Antibody Fv designs against a Rieske (2Fe-2S) protein from Bacillota

Target, the Rieske protein: MVDNQKIGEEFVAVADSQSLSEGGFISCLVRKEPVLITRVKEKLYAVSGVCSHAYSELSDGELEGERLYCSLHFACFDVRTGQVLEGPTDKPLKTFEVVESEGRIWIR

Starting Fv, with heavy (H:) and light (L:) chains each numbered sequentially: VH: EVKLVESGEGLVKPGGSLKLSCAASGFTFSEYEMSWVRQTPEKRLDWVAYITDVGKVKYYADTVKGRFTISRDNARNTLYLQMSSLKSEDTAMYYCTRVQIGVKIFYFDVWGTGTTVTVSS VL: DIVMTQSQKFMSTSVGDRVSVTCKASQNIDSAVAWYQQKSGQSPKVVIYSASTRYSGVPDRFTGSGSGTDFTLTISNVQSEDLAEYFCHQFWMIPITFGGGTKLEIK

The predicted pose of the binder on its target:
């Protein structure tokens, strides 16, 4: 244990850590916002669950390394930062703070 | 010289199968997304399929989904299109294409010479 | 599917003239358009991408314009080698769709 991280105010628990494997997706609502959570190289990332280009649920897409592909558009994002890598627009995904603590996944 | 050469042309009856190949040269094949585009006898261009440079993510036109499979072998610089359950409307010249893709950018910058698929009873 | 309509199937012009090929999208597609030239017996070649960006090596007489639903490929000072069929495509949504083509004839 290198760091005693405290879960701050406004974090909400969304899932057990065991429910998310490498490259898997969790879709959830956090304060009524759709959120997609994934694990890449053992680290968690959370982005808007809806493509920023036009409505499409990103959980219907596919992850190739850290590249998150939309199912309905030629849109591809860096899942770690929300940055657009390819696509018809340049609007990034909103990102969320996500931590793993005490066997659970927390988002704010 | 950047070059794409298709092969596998054929005359096939409805319901049949055919596999097209595309040999790439003059560029680092594994760094590019690739696509198949076909041109009907009426000269209409129809996009068919797309594959990422790694080869994991694939997209298909609805008219071919479930019947065609795009694949690639990056070690052999080759793109493939496996076609099955062929229909008369699949009759076309099939082009292998290289994709340029980025933010607000998508186009086919290199086209092969094409290979003909004819489906008739 | 987004329909790309090229309402003019054939256009006739003379060397030195200015001609415009139009393409209309069935919905707003911002600038997600490219234009292709296909000469008889050849594969298509891209001339304009992202609605208005000229592909490398394409003469300055080719210009692309438009945004939203209405797009235009303009050829000024038309040359005899511009005899070809011209297609637009959109990449706003899967599937990629092409216009029906406009065949340019030089008198």
């Amino acid at each position: 244990m290198v760091d005693n991280q405290k879960i701050g105010e406004e974090f909400v628990a969304v899932a057990d850590s065991q429910s998310l494997s490498e490259g898997g997706f969790i879709s959830c609502l956090v304060r009524k916002e759709p959120v997609l959570i994934t694990r890449v190289k053992e680290k968690l990332y959370a982005v808007s669950g809806v493509c920023s280009h036009a409505y499409s649920e990103l959980s219907d897409g596919e992850l190739e390394g850290e590249r998150l592909y939309c199912s309905l558009h030629f849109a591809c994002f860096d899942v770690r930062t929300g940055q657009v890598l390819e696509g018809p627009t340049d609007k990034p995904l909103k990102t969320f703070e996500v931590v793993e603590s005490e066997g659970r996944i927390w988002i704010r | 010289e950047v070059k794409l050469v298709e092969s596998g042309e054929g005359l096939v009856k409805p319901g049949g199968s055919l596999k097209l190949s595309c040999a790439a040269s003059g560029f680092t094949f594994s760094e590019y997304e690739m696509s198949w585009v076909r041109q009907t006898p009426e000269k209409r261009l129809d996009w068919v399929a797309y594959i990422t440079d790694v080869g994991k993510v694939k997209y298909y036109a609805d008219t071919v989904k479930g019947r065609f499979t795009i694949s690639r072998d990056n070690a052999r610089n080759t793109l493939y299109l496996q076609m099955s359950s062929l229909k008369s409307e699949d009759t076309a010249m099939y082009y292998c294409t290289r994709v340029q893709i980025g933010v607000k950018i998508f186009y086919f910058d290199v086209w092969g010479t094409g290979t003909t698929v004819t489906v008739s009873s | 599917d987004i329909v790309m309509t090229q309402s003019q199937k054939f256009m006739s012009t003379s060397v030195g003239d200015r001609v415009s090929v139009t393409c209309k999208a069935s919905q707003n597609i911002d600038s997600a358009v490219a234009w292709y030239q296909q000469k008889s017996g050849q594969s298509p070649k891209v001339v304009i991408y992202s609605a208005s960006t000229r592909y490398s090596g394409v003469p300055d007489r080719f210009t692309g314009s438009g945004s939203g639903t209405d797009f235009t490929l303009t050829i000024s000072n038309v040359q005899s080698e511009d005899l070809a069929e011209y297609f637009c495509h959109q990449f706003w949504m899967i599937p990629i769709t092409f216009g029906g083509g406009t065949k340019l004839e030089i008198k």

All structures and binding effects described here come from modeling, and none has been tested by experiment.

The first design carries L:Phe91Trp in CDR-L3, and its predicted affinity is higher than that of the starting Fv. The phenylalanine rests against Pro88 of the target (target residues take no prefix). Tryptophan keeps that contact and also reaches Gly87 and Phe74. Its larger ring system probably covers more of the nonpolar surface offered by these loop residues. This design becomes the reference, on which further mutations are made and judged.

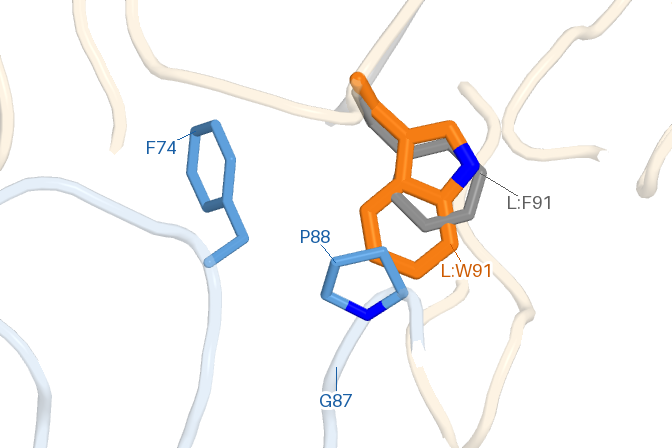
L:Phe91Trp beside target Phe74, Gly87 and Pro88, with the old side chain in gray, the new one in orange and target residues in blue. In every panel, a dashed line is a polar contact in that particular model; only those that persist from model to model count as bonds in the text.

H:Tyr59Val, in CDR-H2, is predicted to be harmful. The tyrosine hydrogen bonds to the backbone of Cys70 and lies against Phe74, while valine makes no lasting contact with the target. A short aliphatic side chain has no hydroxyl and apparently cannot span the gap. The reference keeps tyrosine.

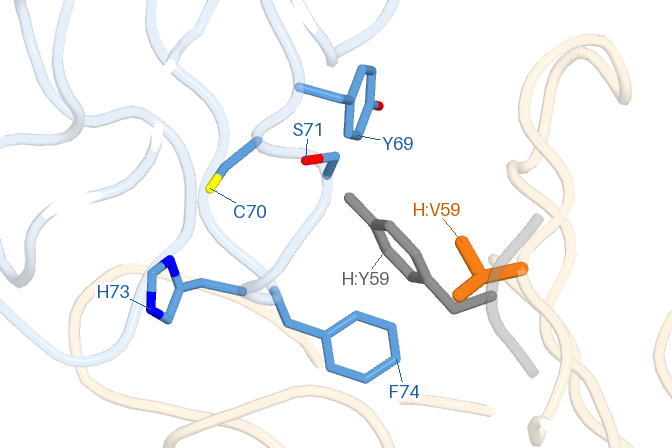
H:Tyr59Val with target Tyr69, Cys70, Ser71, His73 and Phe74.

With L:Ala32Gly in CDR-L1, predicted affinity is essentially unchanged. Alanine only grazes Pro88, and glycine has no persistent contact at all. Elsewhere, H:Lys104 loses its contact with Thr89. The alanine methyl seems to contribute little, and the mutation is not carried forward.

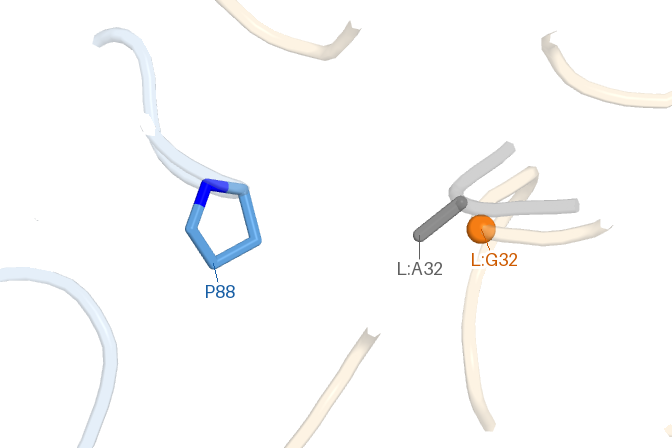
L:Ala32Gly near target Pro88.

H:Val57Tyr, in CDR-H2, is computed to be strongly unfavorable. Valine nestles against Glu62, Glu64 and Tyr69 on the target's strands. With tyrosine, the model gives no reliable placement of the Fv, so the new contacts cannot be read. A plausible cause is that the ring is too large for the space valine fills. Valine stays.

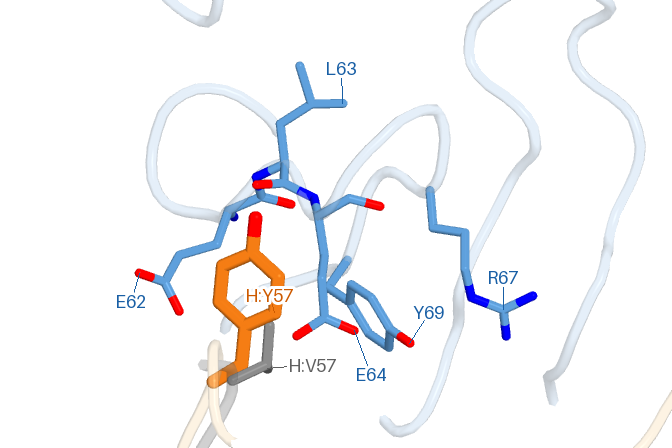
H:Val57Tyr laid onto the reference pose, with target Glu62, Leu63, Glu64, Arg67 and Tyr69.

In CDR-H3, H:Lys104Val is predicted to be harmless, though it brings no gain. Lysine makes a backbone-to-backbone hydrogen bond with Gly87, and lies along Thr89 and Asp90. Valine retains the hydrogen bond and the Thr89 contact but falls short of Asp90. In this reference, the main chain may matter more than the long, charged side chain. Lysine is retained.

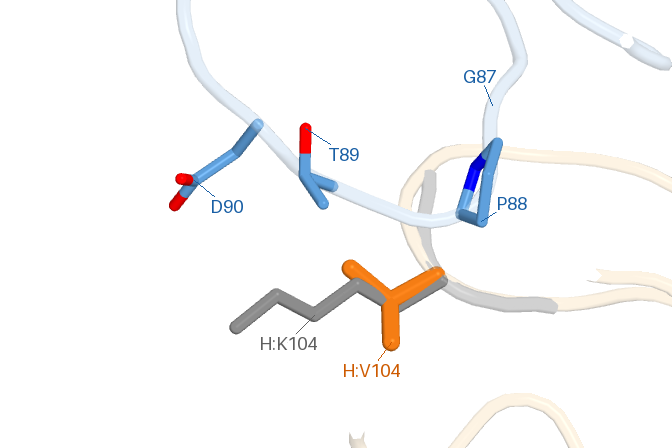
H:Lys104Val with target Gly87, Pro88, Thr89 and Asp90.

Predicted affinity is much lower for H:Gly55Thr in CDR-H2. The glycine makes only glancing contact with Glu64, but it sits between H:Val54 and H:Lys56, which both engage that residue. The threonine variant cannot be positioned on the target with confidence. Glycine may permit a loop shape or a close approach that a side chain disturbs, and it remains in the reference.

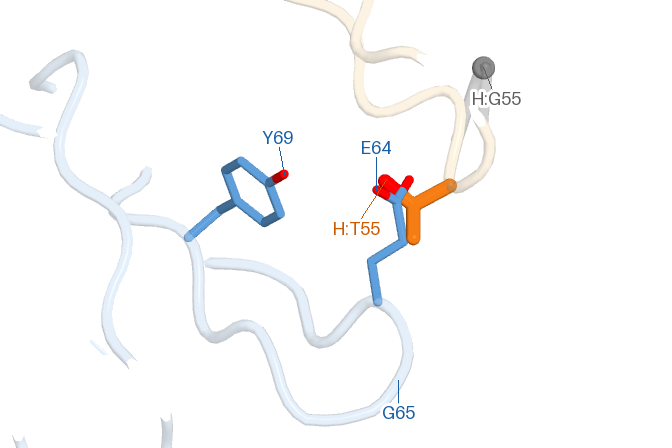
H:Gly55Thr laid onto the reference pose, with target Glu64, Gly65 and Tyr69.

L:Ala32Phe is predicted to be helpful. Where alanine just brushes Pro88, phenylalanine sits against both Pro88 and His53. Aromatic rings pair well with proline and histidine, and this one probably fills space that alanine and glycine both leave empty.

The surrounding contacts also shift. H:Lys104 gains a salt bridge with Asp90, while H:Val103 loses touch with Val84, L:Trp91 with Phe74, and L:Trp92 with Pro88. The benefit is the net result of these changes and may not come from the new ring alone. The reference now holds L:Phe91Trp + L:Ala32Phe.

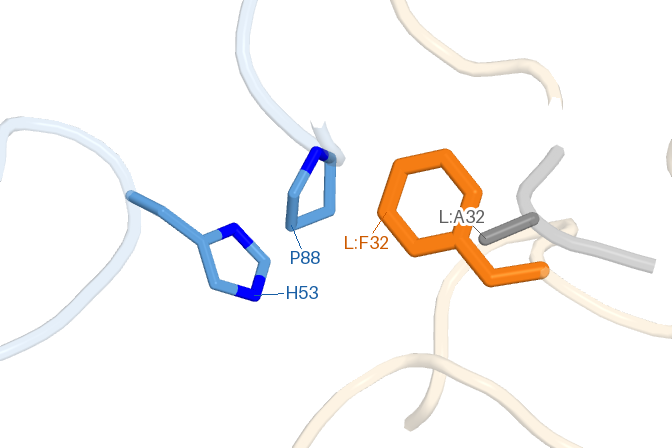
L:Ala32Phe with target His53 and Pro88.

H:Ile101Leu, in CDR-H3, lowers predicted affinity. Both isomers lie against Glu86, so the contacts do not explain the difference. Isoleucine branches closer to the backbone, which may suit the local fit or the shape of the loop. The mutation is dropped.

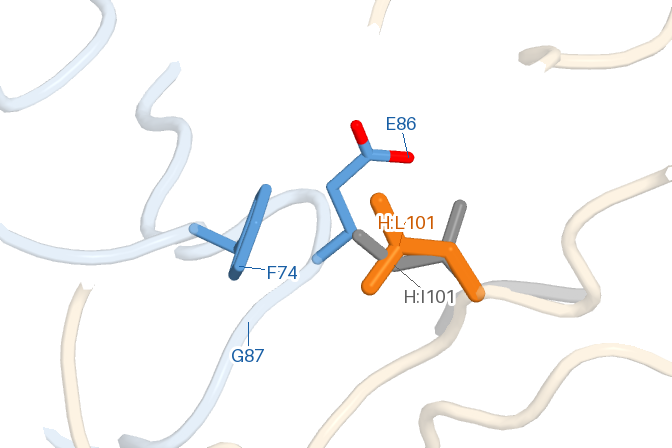
H:Ile101Leu with target Phe74, Glu86 and Gly87.

The design with H:Lys104Asp is computed to be unfavorable. In the current reference, lysine contacts Thr89 and forms a salt bridge with Asp90. Aspartate keeps the main-chain bond to Gly87 and adds a hydrogen bond to the Thr89 backbone, but it puts a negative charge beside Asp90. Repulsion in place of attraction is the likely cost. That fits the tolerance of uncharged valine, although valine was tried before the salt bridge appeared. Lysine stays.

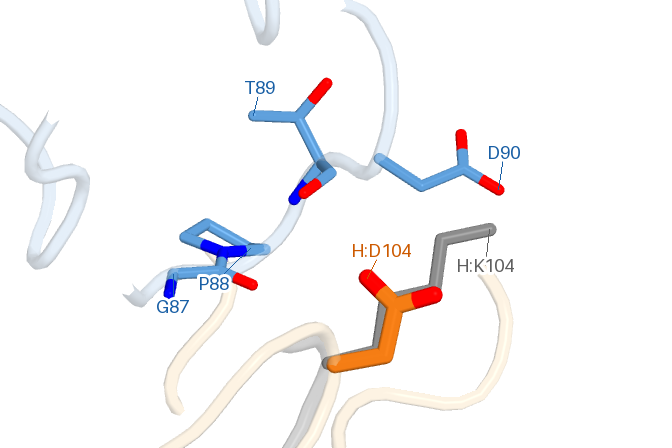
H:Lys104Asp with target Gly87, Pro88, Thr89 and Asp90.

For H:Tyr59Ile, predicted affinity is far lower. Tyrosine here touches Ser71 and Phe74 and hydrogen bonds to the Cys70 backbone. Isoleucine preserves only the Phe74 contact, and a new contact between H:Thr52 and Glu64 does not make up the loss. Taken with valine, this suggests that a nonpolar side chain is not enough, and that the position needs tyrosine's reach and probably its hydroxyl. The contacts leave the greater size of this loss unexplained, and the two variants start from different references. Tyrosine is kept.

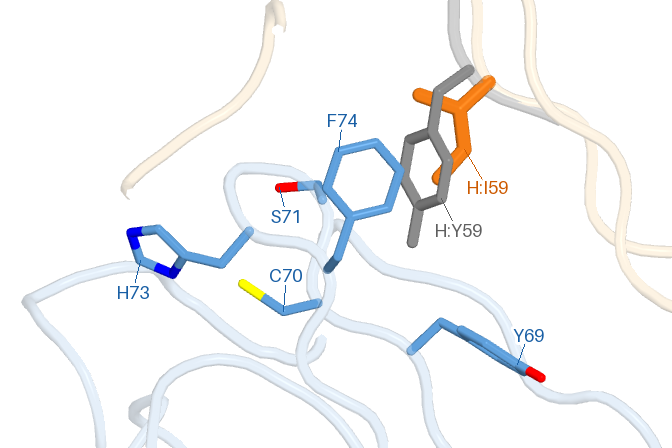
H:Tyr59Ile with target Tyr69, Cys70, Ser71, His73 and Phe74.

Shortening a CDR-L3 side chain with L:Ile94Val is predicted to be harmful. Both residues form a main-chain hydrogen bond with Leu72 and contact Leu72, His73 and Phe74. The variant even gains a hydrogen bond from H:Tyr59 to the His73 backbone. These contacts offer no clear cause, though valine, one carbon smaller, may fill the site less snugly. The reference is unchanged.

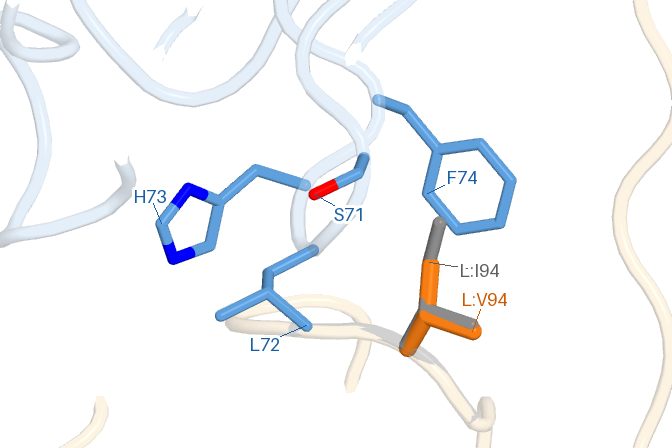
L:Ile94Val with target Ser71, Leu72, His73 and Phe74.

H:Val57Lys is computed to be highly unfavorable. Besides touching Glu62, Glu64 and Tyr69, valine in this reference hydrogen bonds to Glu64 through its backbone. A lysine might seem well matched to the glutamates, yet the model finds no dependable binding arrangement for it. Since tyrosine has the same effect, the site probably calls for a compact side chain, and complementary charge does not appear to compensate. Valine remains.

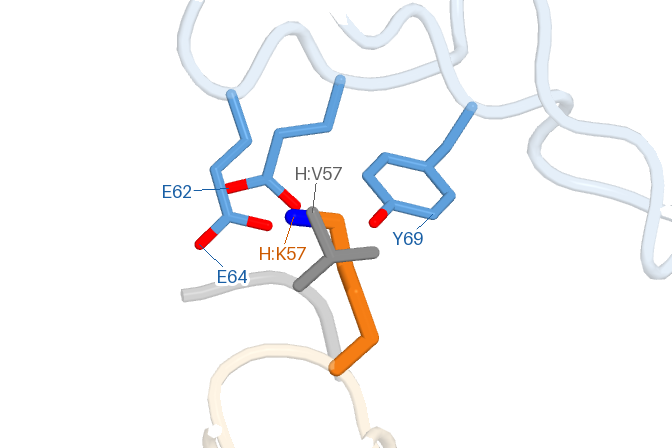
H:Val57Lys with target Glu62, Glu64 and Tyr69.

Reversing a charge in CDR-H1 with H:Glu33Arg raises predicted affinity. The original glutamate sits close to the like charge of Glu86, whereas arginine forms a salt bridge with it. Arginine also comes near the positive Arg67, but relieving the repulsion with Glu86 and gaining an ion pair apparently outweigh that. The mutation joins L:Trp91 and L:Phe32 in the reference.

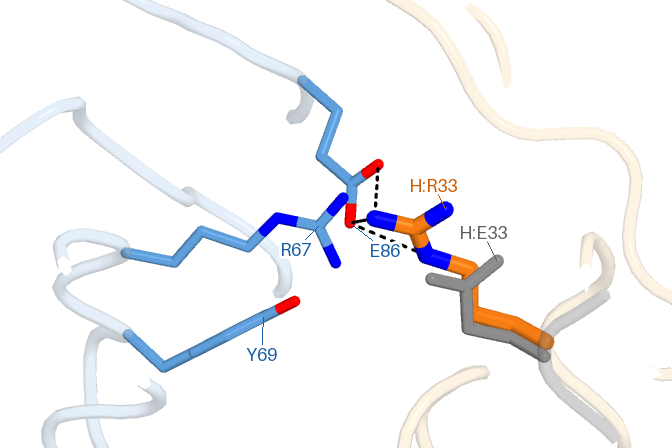
H:Glu33Arg with target Arg67, Tyr69 and Glu86.

L:Trp91Phe, which restores the starting residue, is predicted to be very harmful. Tryptophan lies against Gly87 and Pro88, while phenylalanine only skims Phe74 and Pro88. H:Lys104 also loses its contact with Thr89. The larger ring therefore still matters with L:Phe32 and H:Arg33 present. Because tryptophan no longer contacts Phe74 in this reference, its value probably lies mainly in covering Gly87 and Pro88. Tryptophan is retained.

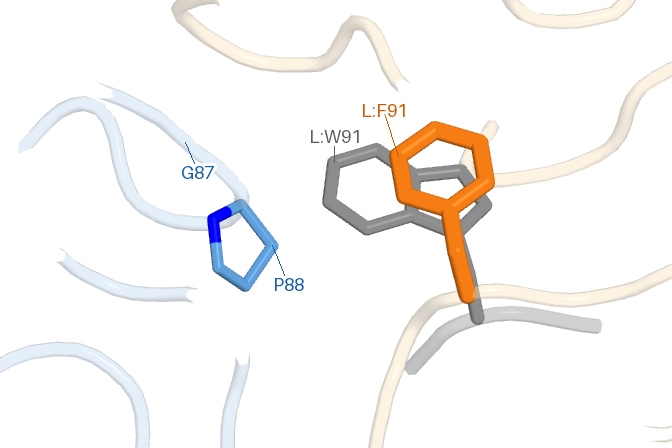
L:Trp91Phe with target Gly87 and Pro88.

H:Val54Leu, in CDR-H2, is computed to be about neutral. Leucine rests against Glu64 as valine does, although the backbone hydrogen bond from H:Val57 to Glu64 disappears. This position seems to have room for a slightly larger aliphatic group without profiting from it. The reference keeps valine.

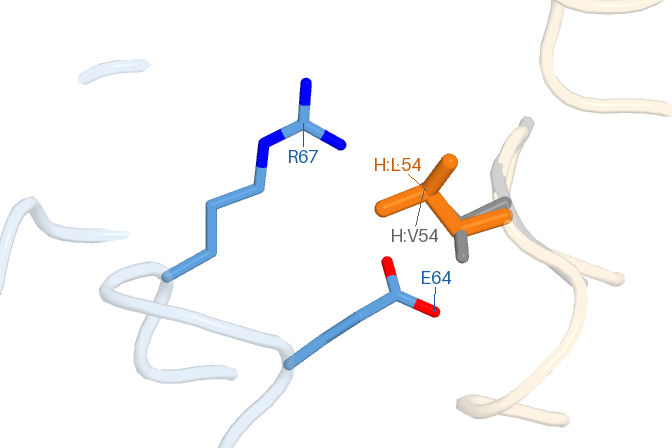
H:Val54Leu with target Glu64 and Arg67.

With H:Gly55Asn, predicted affinity falls sharply. Glycine's faint contact with Glu64 is gone, and asparagine finds no stable partner on the target. The neighboring H:Lys56 loses its backbone hydrogen bond to Glu64, and H:Lys104 loses contact with Thr89. Alongside the threonine result, this suggests that glycine serves the interface indirectly, by letting CDR-H2 settle against Glu64. The mutation is not adopted.

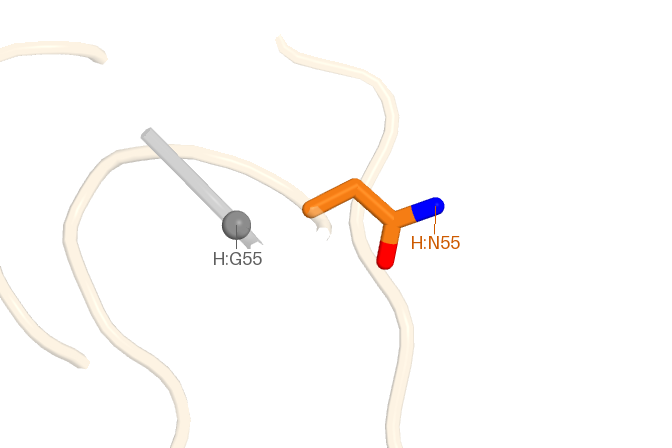
H:Gly55Asn, with no target residue close enough to be drawn.

The best design overall is H:Glu33Arg + L:Ala32Phe + L:Phe91Trp. Its predicted affinity is far higher than that of the starting Fv, and its interface is modeled with confidence.

Its sequence is: VH: EVKLVESGEGLVKPGGSLKLSCAASGFTFSEYRMSWVRQTPEKRLDWVAYITDVGKVKYYADTVKGRFTISRDNARNTLYLQMSSLKSEDTAMYYCTRVQIGVKIFYFDVWGTGTTVTVSS VL: DIVMTQSQKFMSTSVGDRVSVTCKASQNIDSFVAWYQQKSGQSPKVVIYSASTRYSGVPDRFTGSGSGTDFTLTISNVQSEDLAEYFCHQWWMIPITFGGGTKLEIK

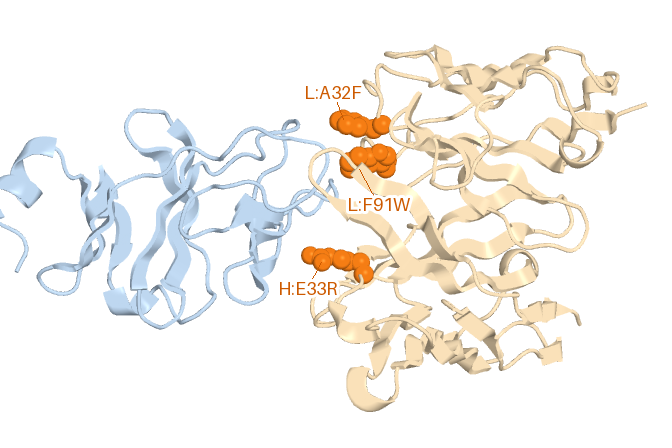
The whole final complex, with the target in pale blue, the Fv in pale orange and the side chains that differ from the start as orange spheres.

On the target's loops, the predictions favor large aromatic side chains around Pro88: tryptophan at L:91 over Gly87 and Pro88, and phenylalanine at L:32 reaching Pro88 and His53. Along Cys70 to Phe74, they favor tyrosine at H:59, with its bond to the target backbone, and isoleucine at L:94. H:Tyr50, H:Phe106 and L:Ile96 also surround Phe74, and L:Trp92 engages His53, but these positions were not varied.

Near the acidic Glu86 and Asp90, the predictions favor arginine at H:33, isoleucine at H:101, and a non-acidic residue at H:104, where lysine can pair with Asp90. The backbones of H:Gly102 and H:Lys104 hold Gly87. Against the strand residues Glu62, Glu64 and Tyr69, they favor a CDR-H2 with glycine at H:55 and compact valine at H:57, while H:54 accepts valine or leucine.

The predictions argue against negative charge at H:33 or H:104, a side chain at H:55, long or bulky residues at H:57, short aliphatic residues at H:59, and a smaller ring at L:91. Even conservative replacements of the isoleucines at H:101 and L:94 lower predicted affinity, so keeping the same contact partners does not ensure an equally good fit.